The target was an SH3 domain-containing protein from Streptomyces.

Target sequence: MLSAKIRRSAAWGGVVATLTGAWVLGGAGTANAAGFHTANVQVNVRTGPSTSHRIIQVLPARSVVNIVCQTEGERVTGTYGTSAIWDKLSNNGFVSDTNVNTGSDGYIPGSPRCSGSPS

Starting nanobody, numbered sequentially along the chain: QVQLVESGGGLVQPGGSLRLSCAASGFTFSNPSFGWYRQAPGKQRELVARFGSNGIKIYADSVKGRFTISGDNAKNTVYLQMNSLKPEDTAVYYCNADVGPGKTKTGEYLYWGQGTQVTVSS

Predicted complex (target, then binder):
């Protein structure tokens, strides 16, 4: 039952992971131990909060990221809409918040703003 | 009616400097952020520098250390100081205003000036 192919019924432990559909596992912006899932597209991680900053990593669809702080940057359109908010990750890279499922339309409540200008 | 008017473009030799100005008026939202974009012929428009509503400045990798964005609240003016100019900096430069990162869901998010030409050529 609790193999990687868990049943489709609402039983939470019997997760049958189909290869189709979105697997949003609940609300974002919760406890510190949980990261946030990125969108179901590849997501560029950049040296700063704009598309004019070099890409240093490309995350696979539905990656889990830990957001250290959020900052204002270039307004872009992504999976979850249009926003000028960018998320700084624990590796010091930046992703557009439009591709991170935080459960918030704006800044994540309780998440710190990044201090200083990104280098 | 939001208006953004750029000035200060021109022809300059490589290694030279120019200062662009953007006079802003007519905002109905508080605390906008400002930026400079550029577009060379046949290329996509790209962000050069942005001055966030929180005072944080960001720069494209290609201009870091050479360009400085600043603002003058008394004149509602945003500047781009461009030093050590290179031929690849040749473009039309556009001033841009954004309603900021806030949650306004109505109307336009971005406002654009008409552009000012910068040509870096020997």
């Amino acid at each position: 039952m609790l193999s990687a192919k868990i049943r489709r019924s609402a039983a939470w432990g019997g997760v049958v992971a189909t290869l189709t559909g979105a697997w949003v596992l609940g609300g974002a912006g919760t406890a510190n131990a949980a990261g946030f899932h990125t969108a179901n597209v590849q997501v560029n991680v950049r040296t700063g909060p704009s598309t004019s900053h070099r890409i240093i990593q490309v995350l696979p669809a539905r990656s889990v990221v830990n957001i250290v702080c959020q900052t204002e940057g270039e307004r872009v359109t992504g999976t979850y809409g249009t926003s000028a908010i960018w998320d700084k990750l624990s590796n010091n890279g930046f992703v557009s918040d439009t591709n991170v499922n935080t459960g918030s339309d704006g800044y994540i409540p309780g998440s710190p703003r990044c201090s200083g200008s990104p280098s | 009616q939001v208006q953004l008017v750029e000035s200060g473009g021109g022809l300059v030799q490589p290694g030279g400097s120019l200062r662009l100005s953007c006079a802003a008026s007519g905002f109905t939202f508080s605390n906008p952020s400002f930026g400079w974009y550029r577009q060379a012929p046949g290329k996509q428009r790209e962000l050069v520098a942005r001055f966030g509503s929180n005072g944080i400045k960001i720069y494209a990798d290609s201009v870091k250390g050479r360009f400085t964005i600043s603002g003058d609240n008394a004149k509602n003016t945003v500047y781009l100081q461009m030093n050590s100019l290179k031929p690849e900096d040749t473009a039309v430069y556009y001033c841009n205003a954004d309603v900021g990162p806030g949650k306004t869901k109505t109307g336009e998010y971005l406002y654009w000036g008409q552009g000012t030409q910068v040509t870096v050529s020997s």

All structures and outcomes here were computed, with each effect judged by comparing predicted interfaces, and nothing was measured.

## Step 1: I56D and Y59W

Both substitutions fell in the binder's CDR2, where Ile56 rested against target Ser117 and the backbone of Tyr59 hydrogen-bonded to target His53. The variant showed a large loss in predicted affinity. It could not be placed reliably on the target, and neither substitution could be singled out as the cause.

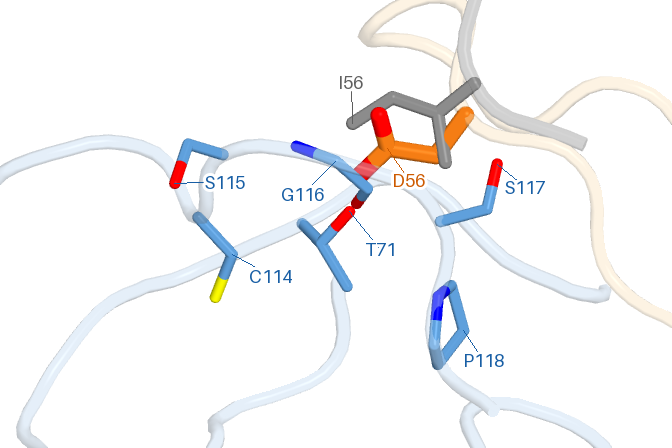
I56D near target Ser117 and Pro118, overlaid with the old side chain in gray, the new one in orange and target residues in blue. In every panel, a dashed line is a polar contact in that particular model; some don't hold up in repeat predictions, and the text doesn't count them.

## Step 2: D98G

Binder Asp98, in CDR3, lay against target Arg75 and formed a salt bridge with it. With D98G, predicted affinity worsened sharply. No dependable binding mode emerged. Glycine has no side chain, so the likely cost was the missing charge partner for Arg75.

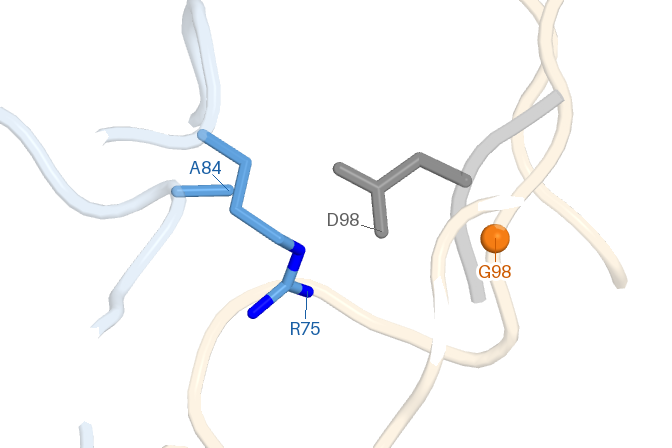
D98G with target Arg75 and Ala84.

## Step 3: G52N

Gly52, in the binder's CDR2, only grazed target Glu72. Modelled binding after G52N was worse than that of the running best. The variant's placement was uncertain, leaving no contacts to explain the drop.

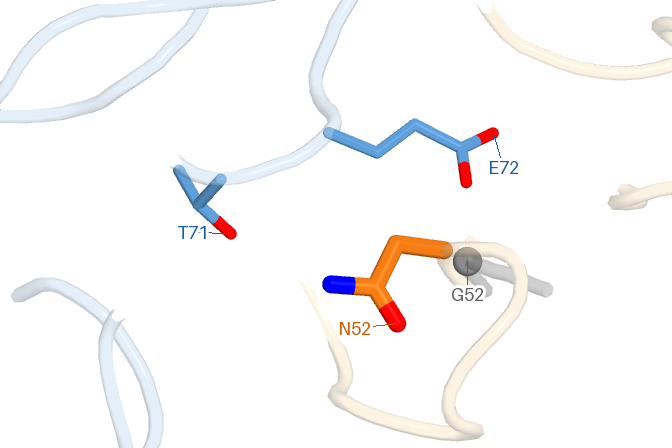
G52N beside target Thr71 and Glu72.

## Step 4: D98E

This substitution lengthened binder Asp98, the salt-bridge partner of target Arg75, while keeping its charge. D98E was predicted to hurt binding badly. The complex was not confidently modelled. Negative charge alone was apparently not enough, and the extra methylene may have put the carboxylate out of position.

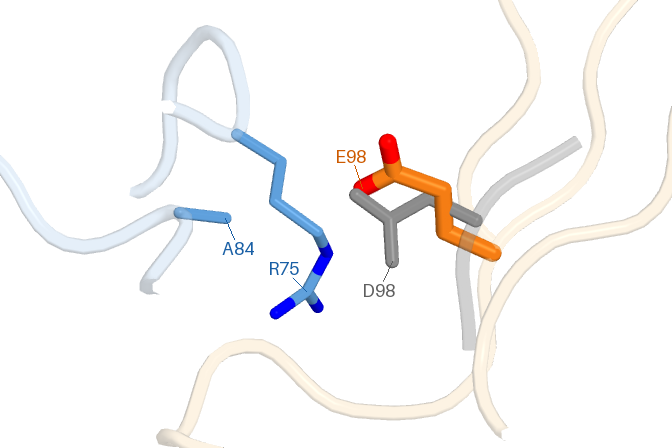
D98E with target Arg75 and Ala84.

## Step 5: I58V

Binder Ile58, in CDR2, nestled against target Pro49, Gly73 and Pro118. The I58V variant showed a large loss in computed affinity. It found no reliable orientation. Valine is only one carbon shorter, which suggested that this nonpolar patch needed the full reach of isoleucine.

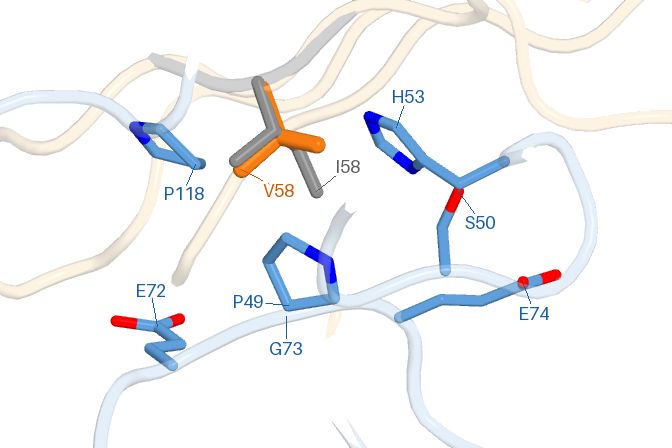
Overlay of I58V among target Pro49, Gly73 and Pro118.

## Step 6: L110F

Leu110, in the binder's CDR3, leaned on target Arg75. Predicted affinity worsened with L110F. The model did not settle on a trustworthy complex. Aromatic rings often stack well on arginine, but a rigid ring may have fitted this spot less well than leucine.

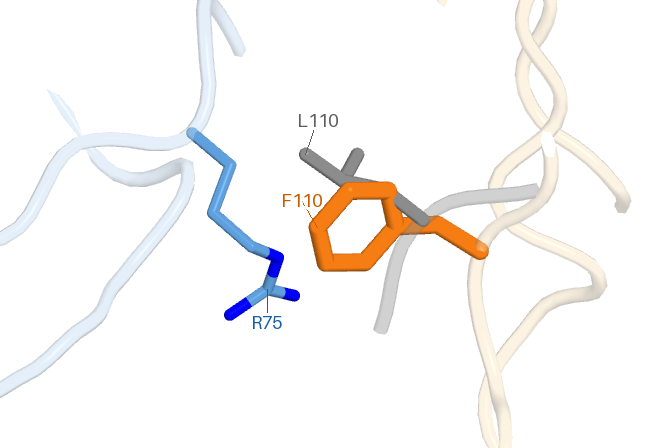
Overlay of L110F next to target Arg75.

## Step 7: Y109D

Binder Tyr109, also in CDR3, lay against target Arg75 and Thr82. Modelled binding after Y109D was far worse than that of the running best. No convincing arrangement was found. Although aspartate could in principle pair with Arg75, it probably could not replace the broad surface of the ring.

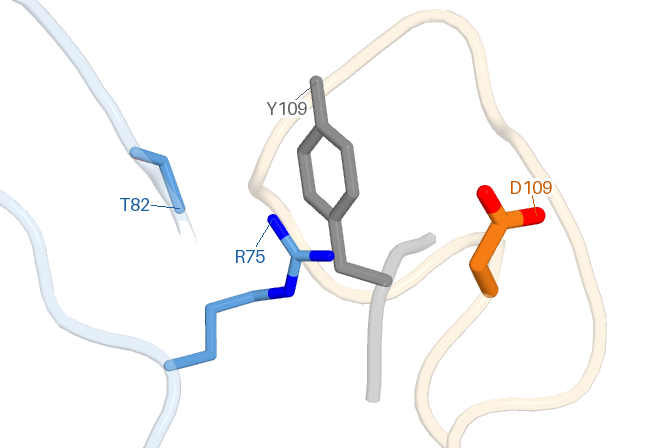
Overlay of Y109D with target Arg75 and Thr82.

## Step 8: S53L

Ser53, in the binder's CDR2, hydrogen-bonded to target Glu72 through both its backbone and its hydroxyl. S53L was predicted to hurt binding severely. The variant could not be positioned with confidence. Leucine's side chain cannot donate a hydrogen bond, so it likely left the carboxylate short of a polar partner.

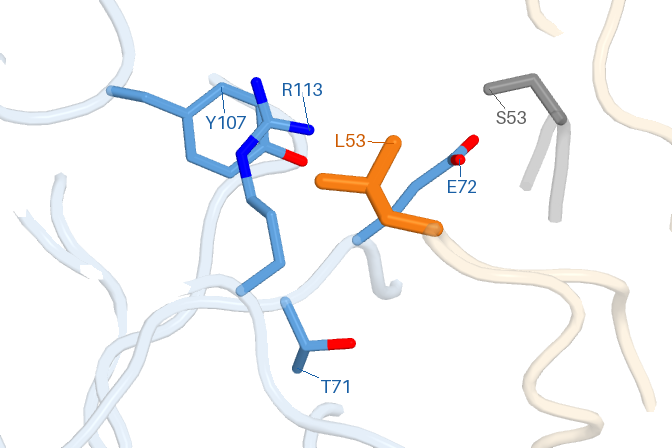
Overlay of S53L near target Thr71 and Glu72.

## Step 9: I56N and Y109Q

These substitutions put amides in place of binder Ile56, which touched target Ser117, and binder Tyr109, which touched target Arg75 and Thr82. The variant showed a large loss in predicted affinity. Its binding mode was unresolved. Losing the ring at 109 may have mattered, as in step 7, but the two effects could not be separated.

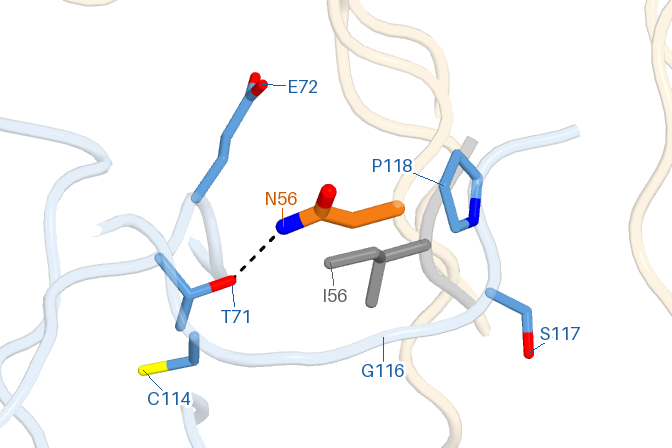
I56N near target Gly116, Ser117 and Pro118.

## Step 10: D98W and L110F

Binder Asp98 and Leu110 both contacted target Arg75, the former through a salt bridge. With both made aromatic, computed affinity worsened greatly. No credible complex resulted. Tryptophan removed the charge pairing, and L110F had already been unfavorable alone, so both may have contributed.

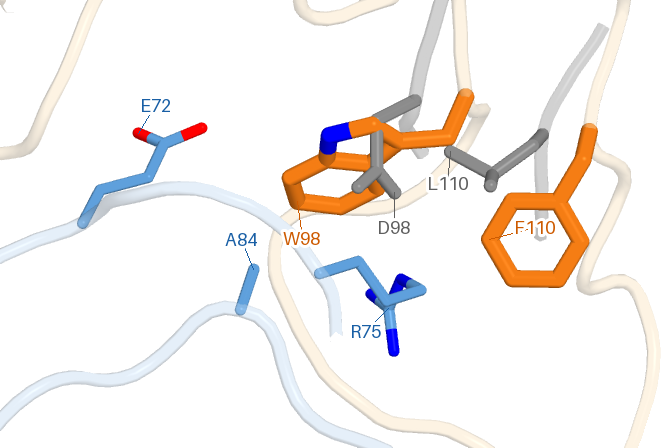
Overlay of D98W and L110F with target Glu72, Arg75 and Ala84.

## Step 11: I56P and P101R

Binder Ile56 rested on target Ser117, while Pro101, in CDR3, lightly brushed target Glu72, Arg75, Ala84, Ile85 and Tyr107. Modelled binding after I56P and P101R was far worse than that of the running best. The variant had no well-defined position. Adding a proline to one loop and removing one from another could have reshaped either.

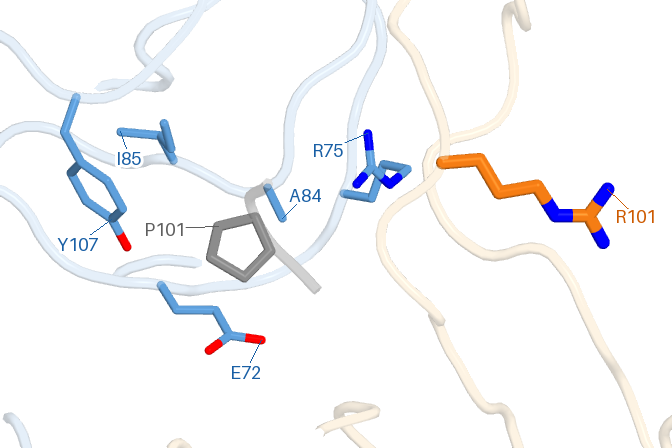
Overlay of P101R near target Glu72, Arg75, Ala84 and Ile85.

## Step 12: S53R

This substitution replaced binder Ser53, whose backbone and hydroxyl hydrogen-bonded to target Glu72. S53R was predicted to help binding, and the variant became the running best.

Arg53 kept the backbone hydrogen bond and formed a salt bridge with Glu72. That pairing apparently outweighed the nearby positive charge of target Arg75 and the loss of a hydrogen bond from the binder's Lys57 backbone to target Ser117. Taken with S53L, this suggested that the position had room for a large side chain, provided it complemented the acid.

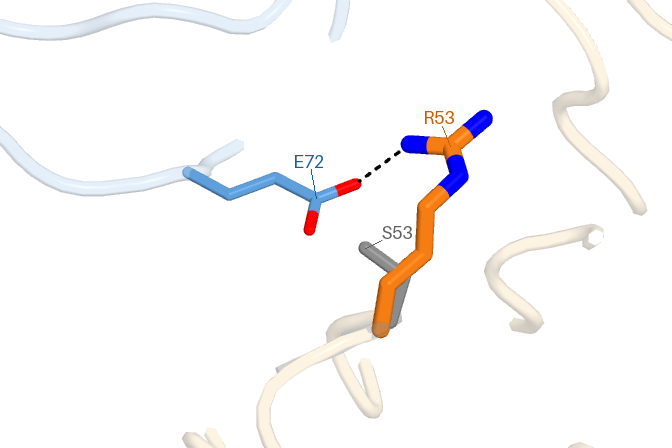
Overlay of S53R with target Glu72.

## Step 13: D98N

On the running best, now carrying S53R, this substitution turned binder Asp98, the salt-bridge partner of target Arg75, into its neutral amide. The variant showed a large loss in predicted affinity. Its placement was unreliable. Asparagine keeps the size without the charge and glutamate had kept the charge without the size, so the site seemed to need both.

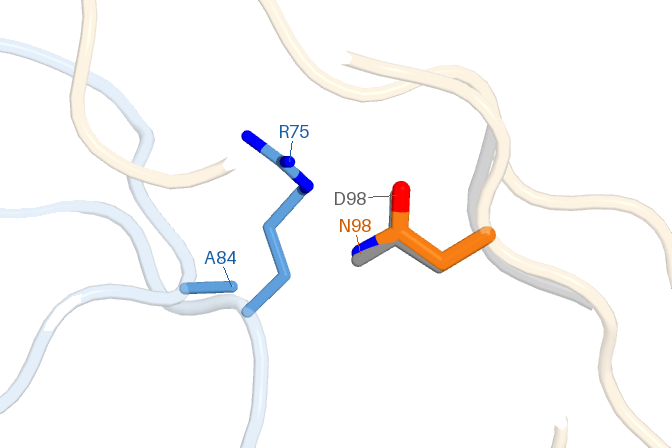
Overlay of D98N with target Arg75 and Ala84.

## Step 14: G100T

Binder Gly100, in CDR3, hydrogen-bonded through its backbone to target Arg75. Computed affinity worsened with G100T.

Thr100 kept that bond. Elsewhere, binder Ile56 and Lys57 picked up contacts with target Ser117, and the Pro101 backbone bonded to target Ser83. These contacts did not explain the decline, though a branched side chain might have strained a loop suited to glycine.

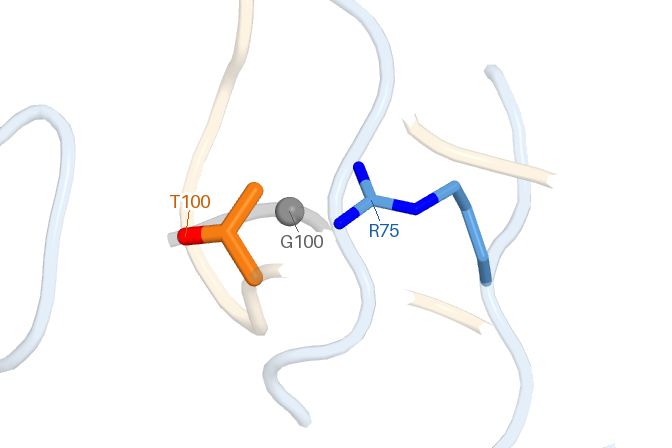
Overlay of G100T beside target Arg75.

## Step 15: K103Y

Lys103, in the binder's CDR3, lay against target Asp105. Modelled binding after K103Y was better than that of the running best, and the substitution was carried forward alongside S53R.

Tyr103 hydrogen-bonded to target Lys5 and to both the side chain and backbone of Asp97, and it settled against Gly81, Ser83, Ile85, Thr98 and Gly106. The backbone of binder Gly102 also gained a hydrogen bond to target Ser83. Tyrosine probably suited this partly polar site because its ring filled space while its hydroxyl could both donate and accept hydrogen bonds.

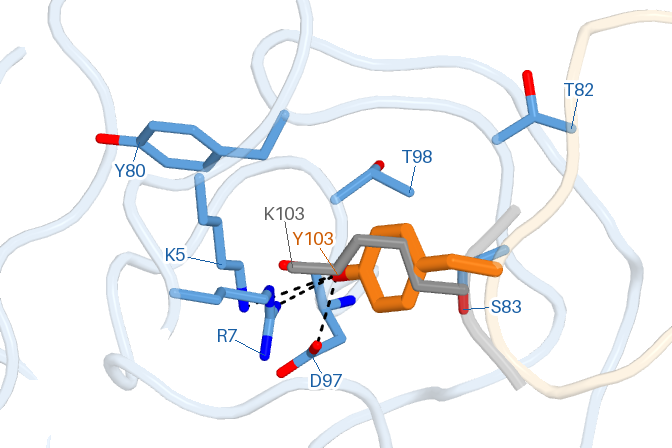
K103Y among target Lys5, Ser83, Asp97 and Thr98.

## Step 16: G52L and T106P

Binder Gly52 only skimmed target Glu72, and Thr106, in CDR3, hydrogen-bonded to target Thr82. Together, G52L and T106P were predicted to help binding, and both were kept.

Leu52 and the neighboring Arg53 now pressed against Glu72, while binder Ile58 lost contact with target Gly73. Pro106 gave up the hydrogen bond and made only faint contact with target Thr77 and Thr82. Leucine may have covered the nonpolar stem of Glu72 in a way that asparagine could not, and proline may have stiffened CDR3, but neither was tested alone.

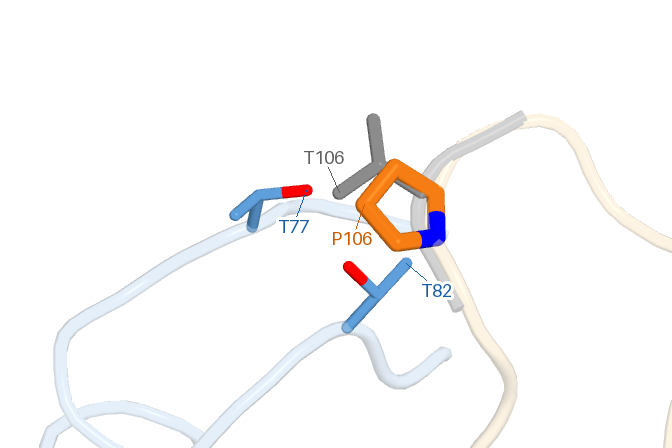
T106P near target Thr77 and Thr82.

## What the predictions favor

The best design overall combined G52L, S53R, K103Y and T106P. Its interface was modelled with confidence, and its predicted binding was far better than that of the starting nanobody.

Final sequence: QVQLVESGGGLVQPGGSLRLSCAASGFTFSNPSFGWYRQAPGKQRELVARFLRNGIKIYADSVKGRFTISGDNAKNTVYLQMNSLKPEDTAVYYCNADVGPGYTKPGEYLYWGQGTQVTVSS

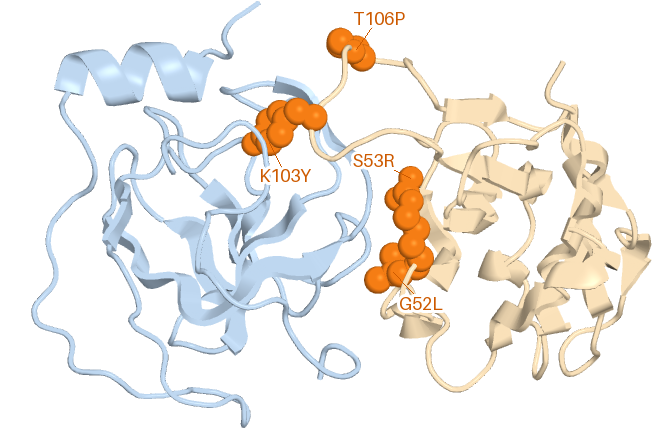
The whole final complex, with the target in pale blue, the binder in pale orange and the side chains that differ from the start as orange spheres.

The predictions favored a binder that met target Glu72 and Arg75 with opposite charges, namely arginine at 53 and specifically aspartate at 98. They also favored tyrosine at 103 for the site around target Lys5, Ile85 and Asp97, and isoleucine at 58 against target Pro49 and Pro118. In CDR3, Gly100, Tyr109 and Leu110 were best left in place, and the backbone from 100 to 104 bonded to target Arg75, Thr82, Ser83 and Ala84. Leu52 and Pro106 were supported only as a pair.

The binder's framework also carried part of the interface, although it was never varied. Tyr37 and Leu47 met target Glu74, Asp61 engaged target Thr47 and Ser52 through Arg54, and Lys64 reached target Ser119.

The predictions argued against altering Asp98, shortening Ile58, or introducing leucine at 53, asparagine at 52, threonine at 100, aspartate at 109 or phenylalanine at 110. Every variant that replaced Ile56 also fared poorly, but each carried a second substitution, so that position's own importance remained uncertain.